# Fitting an antibody to a basic surface of replication initiator protein A

This site on bacterial replication initiator protein A posed a mixed chemical problem. Positively charged arginines lay among nonpolar side chains, a glycine-rich loop and exposed strand backbone, so an antibody Fv had to accommodate charge, shape and hydrogen bonding together. Binding was never measured; all structures and outcomes here came from computational prediction.

Target sequence: GLERALYRIARKHAGMQRGGWTCRVEVLRDKTGSDAQPKEFNRMLRRVIEADQHPDYAMGLTETTDKSPAVLFRLRGEAEALALAERMRAEEERRARFDAERKRAEEVDAHMDRLAGRS

Starting Fv: VH: QVQLQQSGPGLVKPSQTLSLTCGISGDSVSNGAYLWNWLRQSPSRGLEWLGRTYIVSTWINDYAVSMKSRITINPDTSRNQFSLQLNSVTPEDTAVYYCARYPIPRIDEPKDYEVVWGRGTLVTVSS VL: QSVLTQPPSASGTPGQRVTISCSGSSSNIGGNDVNWYQQVPGKPPKLLIYYDNKRPSGVSDRFSGSKSGTSASLAISGLQSEDEADYYCEAGDSSTNEDVFGGGTKLTVL

In silico complex, binder last:
Amino acid sequence: GLERALYRIARKHAGMQRGGWTCRVEVLRDKTGSDAQPKEFNRMLRRVIEADQHPDYAMGLTETTDKSPAVLFRLRGEAEALALAERMRAEEERRARFDAERKRAEEVDAHMDRLAGRS
Amino acid sequence: QVQLQQSGPGLVKPSQTLSLTCGISGDSVSNGAYLWNWLRQSPSRGLEWLGRTYIVSTWINDYAVSMKSRITINPDTSRNQFSLQLNSVTPEDTAVYYCARYPIPRIDEPKDYEVVWGRGTLVTVSS
Amino acid sequence: QSVLTQPPSASGTPGQRVTISCSGSSSNIGGNDVNWYQQVPGKPPKLLIYYDNKRPSGVSDRFSGSKSGTSASLAISGLQSEDEADYYCEAGDSSTNEDVFGGGTKLTVL
Repeated sequence: GLERALYRIARKHAGMQRGGWTCRVEVLRDKTGSDAQPKEFNRMLRRVIEADQHPDYAMGLTETTDKSPAVLFRLRGEAEALALAERMRAEEERRARFDAERKRAEEVDAHMDRLAGRS
Repeated sequence: QVQLQQSGPGLVKPSQTLSLTCGISGDSVSNGAYLWNWLRQSPSRGLEWLGRTYIVSTWINDYAVSMKSRITINPDTSRNQFSLQLNSVTPEDTAVYYCARYPIPRIDEPKDYEVVWGRGTLVTVSS
Repeated sequence: QSVLTQPPSASGTPGQRVTISCSGSSSNIGGNDVNWYQQVPGKPPKLLIYYDNKRPSGVSDRFSGSKSGTSASLAISGLQSEDEADYYCEAGDSSTNEDVFGGGTKLTVL
């Protein structure tokens, strides 16, 4: 999907480092091969940037010097990468607890239905 | 035309904090297309990059590994400047200090690449 | 010690072509764009070359840059007396997120 295409582009250009590198949003749409209309592409792009999940690269919305919308790609620092890993682990634990509570509730409902003769 | 104007004391005593300010005219420190750098130059070590600040959604700092324990670079959007603080200085920190604006590289349609330098500030660390 | 290695000096006579080398590693020159600067005494560095081999507006085409592997080179053709200066290479370093410089080369025009 879009996220993988963006990180492929980031890997291809990783060597242009002085705080990162930028590319206009319209050019990214072409490079990712997206058929989405500009507004839909921009919505999907914002979601990927806000998710902020790749261990090596961070992305941010910015502008070029001529005021065109752009994305800045940069390498994460070590401290930033550690903080991301902790956030992702906490999210996984929270999701696992939520799923376990939901499954337990479904098991209780099924049991109650059997006791009432509704199964 | 973008200009960088440095200010700060030229003499600092050992163990104290070196503080310099870089004022910006013709651009904004909040311009996300640029990196705002501090560097220094001495006869013994030549040019050294010290660190930078820039904004992408939030302010980001990158510091030289050798300086991380002593350095702070702060943007000031209300005064349109950025500062350098270097703690616990020794005579080895004597140098000409520069601020510089570097463009963030582009891969889409390369524009002219211009690095703008301040004039430099000699800071002597001595008793 | 500088992270990038340059010869400490170079020389040539007017009209000659002179090259200045800059050696690094895979984490800097090998994977990152190289800038070159000229510096005369008392002034800040002046950008001569960016993105390995491009010249800013106003820089003579007598200056050219190239890169191969982990080494970069600045060439000055048609050497002139005003080319007498210090020359520095610079690259990003992907392993440290730093910007690193060569030790500088003092060019003398004989």

H: and L: mark the antibody's heavy and light chains, each numbered sequentially, and unprefixed residues belong to the target. Each variant was built on, and compared with, the best design so far, called the reference.

## H:Tyr102→Lys, H:Arg106→Leu and L:Gly92→Trp

H:Tyr102 rested against Arg18, H:Arg106 touched Thr64 close to the like-charged Arg24, and L:Gly92 grazed Gln17 and Arg18. Predicted binding under these substitutions was impaired, and they were dropped.

The leucine met Thr22 and Thr64 and the tryptophan reached Gly19, but the lysine found no stable partner. H:Leu35 and H:Arg52 also lost Arg18, so poorer enclosure of that arginine may have been the cost.

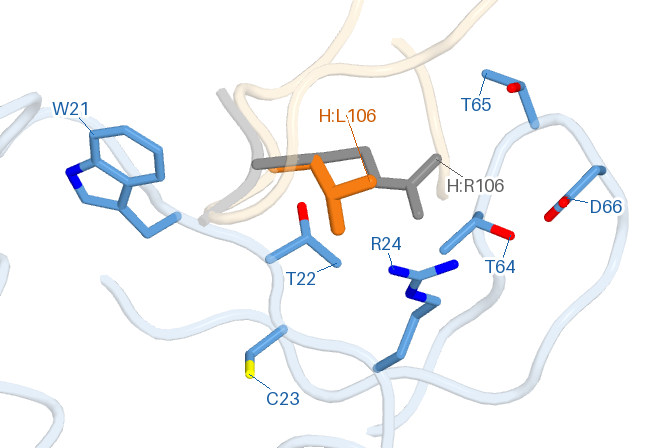
H:Arg106→Leu near Thr22, Arg24 and Thr64, with the old side chain gray, the new one orange and target residues blue. In every panel, a dashed line is a polar contact in that particular model; some don't hold up in repeat predictions, and the text doesn't count them.

## H:Leu35→Trp and L:Ser94→Trp

H:Leu35, in CDR-H1, lay against Arg18 and Gly19, while L:Ser94 skimmed Ala14, Gln17 and Leu75. The result of the pair: a worse predicted binder, which was not kept.

L:Trp94 hydrogen-bonded to the Gly15 backbone, but H:Trp35 retained only Gly19. H:Arg52 and H:Tyr54 lost their contacts with this loop, suggesting that the added bulk unsettled the fit.

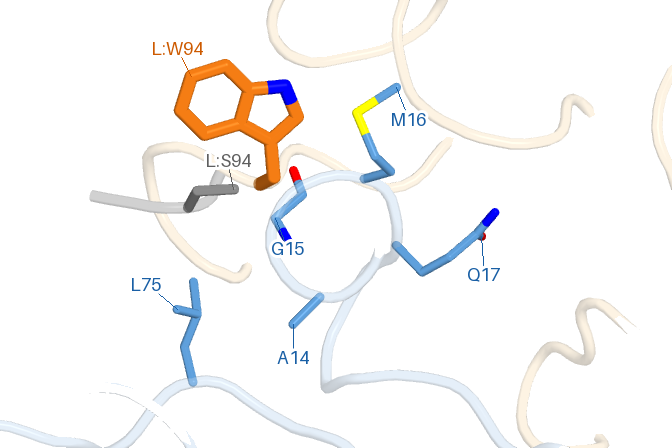
L:Ser94→Trp beside Ala14, Gly15 and Gln17.

## H:Tyr34→Lys and L:Asn97→Tyr

H:Tyr34 leaned on Thr65, and L:Asn97 brushed Leu75, Arg76 and Gly77. Binding was modelled for the pair, which hurt it badly, so the reference stood.

The complex could not be placed reliably, leaving no contacts to explain the loss or apportion it.

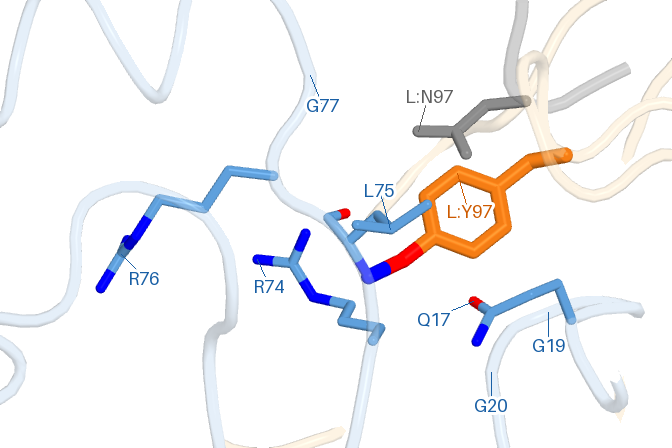
L:Asn97→Tyr near Leu75, Arg76 and Gly77.

## H:Arg106→Ala

This CDR-H3 arginine touched Thr64 and held its positive charge near Arg24. Against the target, alanine made for an essentially unchanged predicted binder and was not adopted.

It gave up Thr64 and only grazed Thr22. Relief from repulsion may have been offset by lost contact.

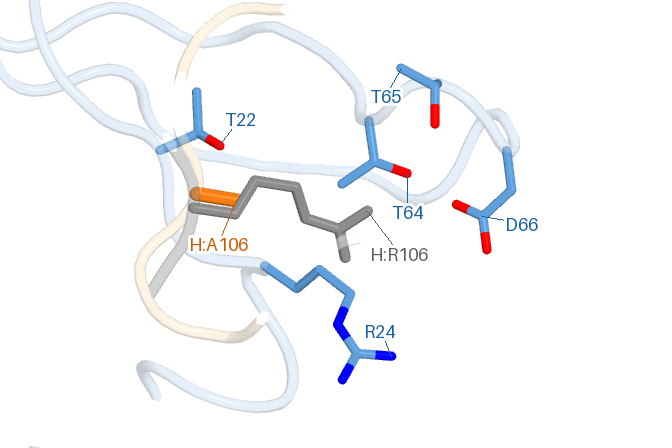
H:Arg106→Ala near Thr22, Arg24 and Thr64.

## H:Tyr102→Phe and H:Arg106→Ile

These CDR-H3 residues contacted Arg18 and Thr64, respectively. Predicted binding under the two substitutions was roughly preserved, and the reference stayed.

The phenylalanine made only glancing contact with Arg18, as did the isoleucine with Thr22. Light-chain contacts shifted toward Met16 and Gln17 while CDR-H3 lost Met16, apparently an even trade.

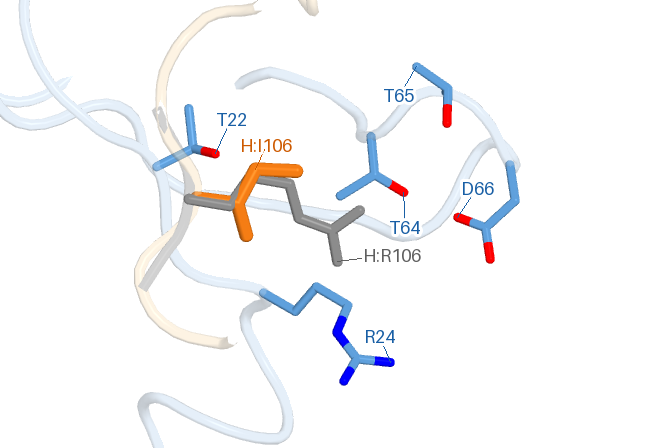
H:Arg106→Ile near Thr22, Arg24 and Thr64.

## H:Glu109→Lys and L:Gly31→Asp

H:Glu109 formed a salt bridge with Arg24, and L:Gly31 lay at the fringe of Gly15 and Met16. The outcome of these charge changes: a much worse predicted binder, which was discarded.

No trustworthy binding geometry emerged. Turning an attraction to Arg24 into repulsion was a plausible cause, although the aspartate could also have contributed.

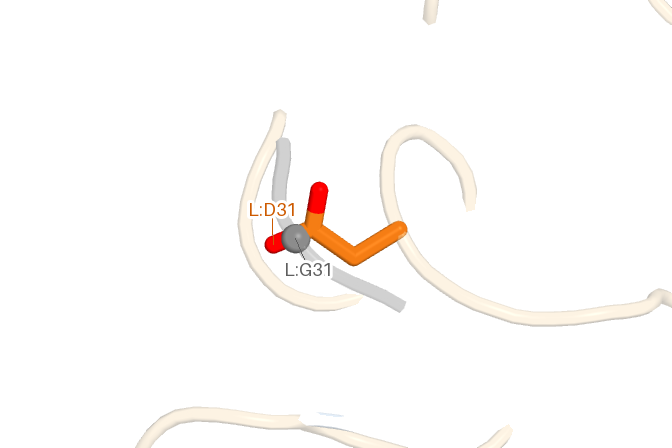
L:Gly31→Asp, with no target residue close enough to be drawn.

## H:Arg106→Gln

The original arginine still sat against Thr64 and near Arg24. Binding was computed for glutamine, which helped it, and this variant became the reference.

Glutamine kept the Thr64 contact without the charge. H:Ala33 also reached Thr64, and H:Pro105 and L:Asp33 gained Gln17, although contacts with Gly15 and Met16 were lost. Since alanine had brought no gain, neutrality alone seemed insufficient; a long, uncharged polar side chain probably suited these surroundings.

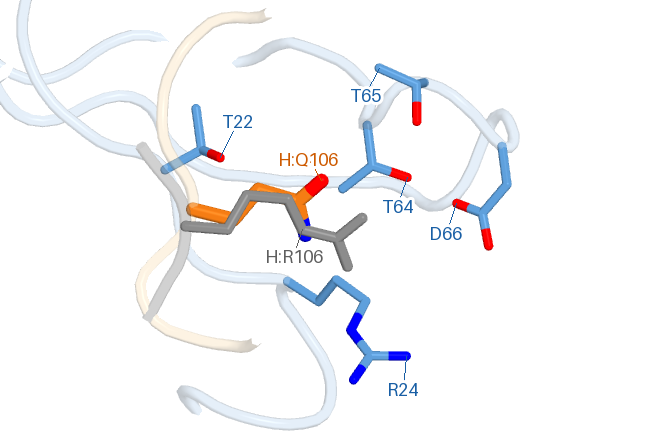
H:Arg106→Gln near Arg24, Thr64 and Thr65.

## H:Arg52→Ser, L:Gly31→Asn and L:Asp33→Pro

H:Arg52 lay against Arg18. In this reference, L:Gly31 made a backbone hydrogen bond to Gln17, and L:Asp33 did so to Gln17 and Arg18. Against the target, the combination made for a worse predicted binder and was set aside.

Each new residue made only marginal contact, and H:Leu35 and H:Tyr102 lost Arg18. Proline has no amide hydrogen and restricts the backbone, which may have disrupted CDR-L1 bonding, but its effect was not isolated.

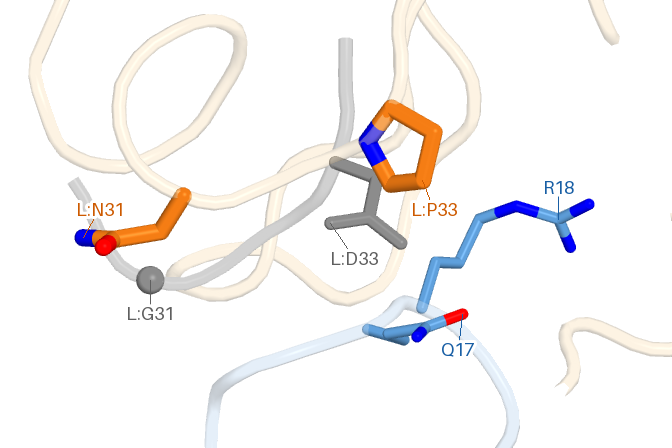
L:Gly31→Asn and L:Asp33→Pro beside Gln17 and Arg18.

## H:Gly32→Ser and H:Ile60→Val

H:Gly32 made a backbone hydrogen bond to Thr62, and H:Ile60 lay along Arg74. Predicted binding under this pair was impaired, so neither was retained.

Serine kept the bond and added hydrogen bonding of its own to Thr62, while valine still reached Arg74. The contacts did not explain the decline.

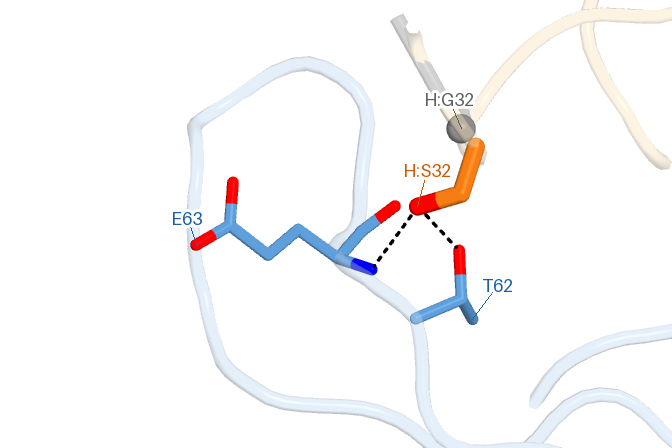
H:Gly32→Ser beside Thr62 and Glu63.

## H:Tyr34→His, H:Ile104→Thr and H:Ile107→Trp

H:Tyr34 contacted Thr65, and H:Ile104 covered Trp21, Thr22 and Leu72. H:Ile107 nestled against His13, Trp21 and Cys23 while pairing its backbone with Thr22. The result of all three: a far worse predicted binder, which was rejected.

The tryptophan kept those contacts and reached Lys31, but the histidine nearly lost Thr65 and the threonine held only Thr22. Uncovering nonpolar Trp21 and Leu72 was a likely cost, though the other substitutions could have shared the blame.

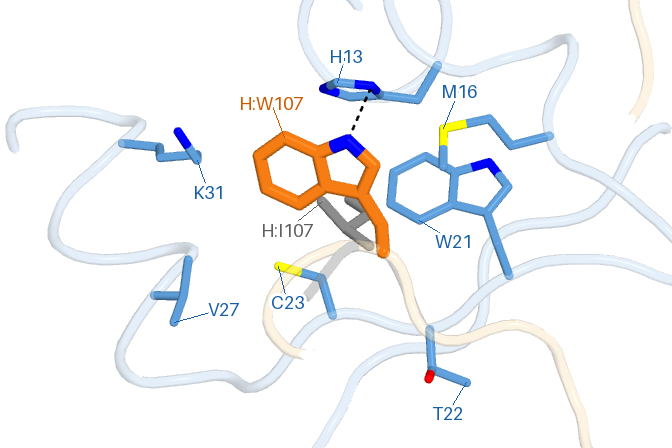
H:Ile107→Trp among His13, Trp21, Cys23 and Lys31.

## L:Asn32→Ser

This CDR-L1 asparagine hydrogen-bonded to the Gln17 backbone. Binding was modelled for serine, which neither helped nor hurt appreciably, and the reference was unchanged.

Serine instead paired its own backbone with that of Gly15. One hydrogen bond seemed to stand in for another.

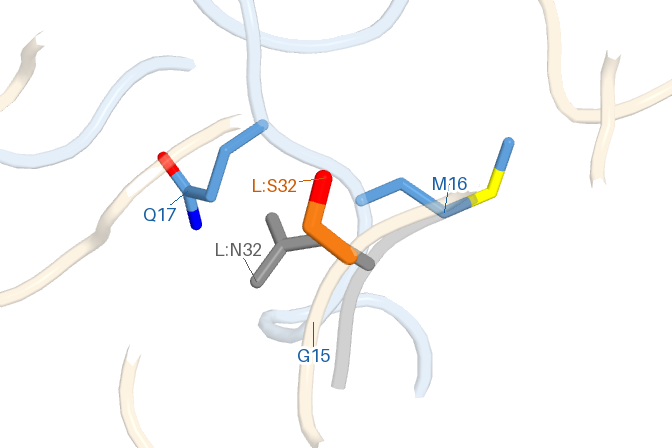
L:Asn32→Ser beside Gly15, Met16 and Gln17.

## H:Tyr54→Phe and L:Asn32→Ser

H:Tyr54, in CDR-H2, hydrogen-bonded to the Gly19 backbone, and L:Asn32 to that of Gln17. Against the target, the pair made for a better predicted binder, and both substitutions entered the reference.

The phenylalanine rested on Gly19, and the serine again bonded to Gly15. Salt bridges appeared between H:Asp62 and Arg74 and between L:Asp33 and Arg18, and H:Ile107 regained Met16. Because serine alone had changed little, the gain probably depended on phenylalanine, by itself or together with serine. Losing the hydroxyl may have let the loops settle differently.

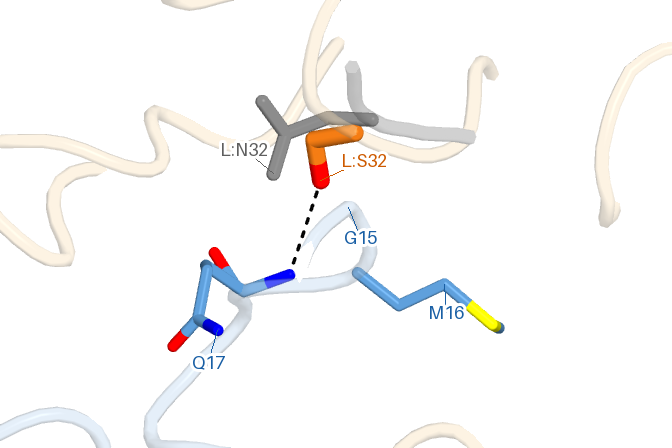
L:Asn32→Ser with Gly15, Met16 and Gln17 drawn alongside.

## H:Arg52→Lys, H:Ile60→Gly and L:Asp99→Gly

H:Arg52 touched Arg18, H:Ile60 supported Arg74, and L:Asp99 formed a salt bridge with Arg18. Predicted binding under these substitutions was impaired, and none was carried forward.

The lysine merely skimmed Gly19, and the glycines left both arginines largely unattended. The H:Asp62 salt bridge and the H:Phe54 contact with Gly19 also disappeared. Removing both nonpolar support and a countercharge probably accounted for the loss.

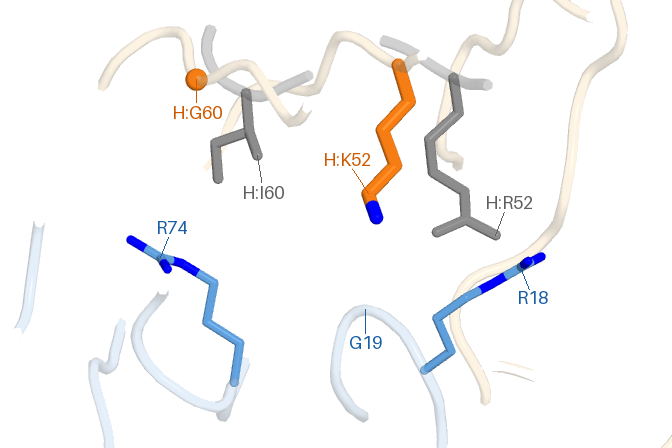
H:Arg52→Lys and H:Ile60→Gly near Arg18, Gly19 and Arg74.

## H:Asn31→Tyr, H:Gln106→Ala and L:Asp33→Phe

H:Asn31 scarcely reached Lys67, H:Gln106 contacted Thr64, and L:Asp33 held Arg18 through a salt bridge and a backbone hydrogen bond. The outcome of this set: a better predicted binder, which became the reference with all three substitutions.

The tyrosine lay against Glu63 and Lys67 and hydrogen-bonded to the Thr64 backbone. The phenylalanine covered Met16 and Arg18, preserving the backbone bond, while the alanine made little contact. Broader aromatic contact may have outweighed the lost salt bridges, including one from H:Lys111 to Asp66, and the tyrosine may have replaced glutamine's hold on Thr64. No single substitution could be credited.

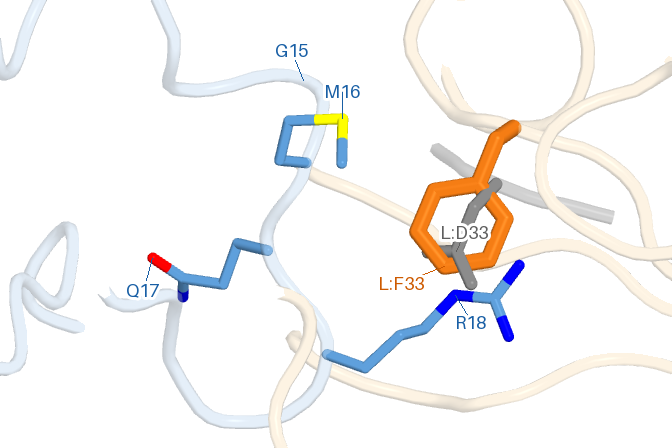
L:Asp33→Phe beside Met16, Gln17 and Arg18.

## H:Leu35→Glu, H:Arg52→Tyr and L:Gly31→Phe

H:Leu35 contacted Arg18, H:Arg52 now rested on Gly19, and L:Gly31 grazed Gly15. Binding was computed for the combination, which hurt it severely, so the reference stood.

Yet the glutamate formed a salt bridge with Arg18, the tyrosine engaged Arg18 and Gly19, and the phenylalanine met Gly15 and Met16. H:Pro105 lost Met16 and Arg18, and H:Asp62 lost Arg74. These losses and the cost of burying a carboxylate may have mattered, but the contacts did not clearly explain so large a decline.

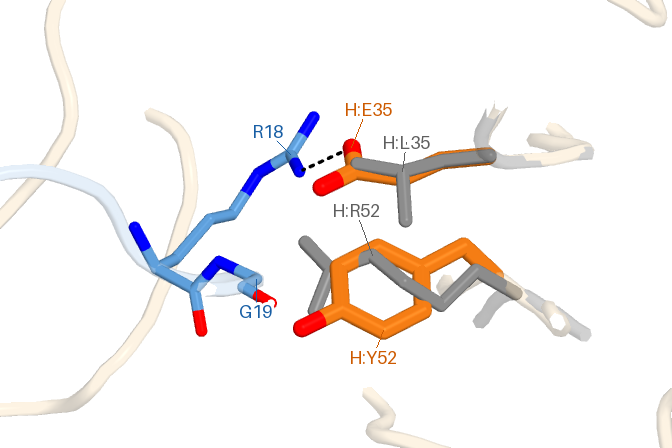
H:Arg52→Tyr and H:Leu35→Glu beside Arg18 and Gly19.

## The final design and what the site favored

The best design carried H:Asn31→Tyr, H:Tyr54→Phe, H:Arg106→Ala (by way of glutamine), L:Asn32→Ser and L:Asp33→Phe. It was predicted to bind far better than the start, with a confidently modelled interface.

Final Fv: VH: QVQLQQSGPGLVKPSQTLSLTCGISGDSVSYGAYLWNWLRQSPSRGLEWLGRTFIVSTWINDYAVSMKSRITINPDTSRNQFSLQLNSVTPEDTAVYYCARYPIPAIDEPKDYEVVWGRGTLVTVSS VL: QSVLTQPPSASGTPGQRVTISCSGSSSNIGGSFVNWYQQVPGKPPKLLIYYDNKRPSGVSDRFSGSKSGTSASLAISGLQSEDEADYYCEAGDSSTNEDVFGGGTKLTVL

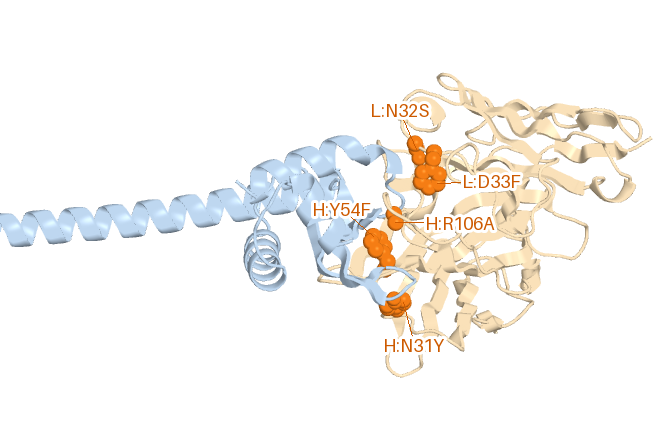
The whole final complex, with the target pale blue, the binder pale orange and side chains that differ from the start as orange spheres.

The predictions favored a nonpolar CDR-H3 core, with H:Ile104, H:Pro105 and H:Ile107 covering Met16, Trp21, Cys23 and Leu72, and backbone hydrogen bonds to Thr22. They favored acidic partners for the arginines: H:Asp108 for Arg24, L:Glu90 for Arg18 and H:Asp62 for Arg74. Nonpolar support for the latter two came from H:Leu35 and H:Ile60. Aromatic rings at H:31, H:54 and L:33 suited the surrounding surface, although each arrived alongside other substitutions. At H:106, uncharged glutamine was favored over arginine, and alanine served in the final setting.

The predictions disfavored combinations that stripped contacts from Arg18 or Arg74, made H:104 smaller and polar, put lysine at H:109 or proline at L:33, or replaced H:Tyr34, H:Leu35 or H:Arg52. Those cautions all came from grouped substitutions. Extra hydrogen bonds or salt bridges did not guarantee better predicted binding; the favored designs kept the nonpolar core and the arginine partners together.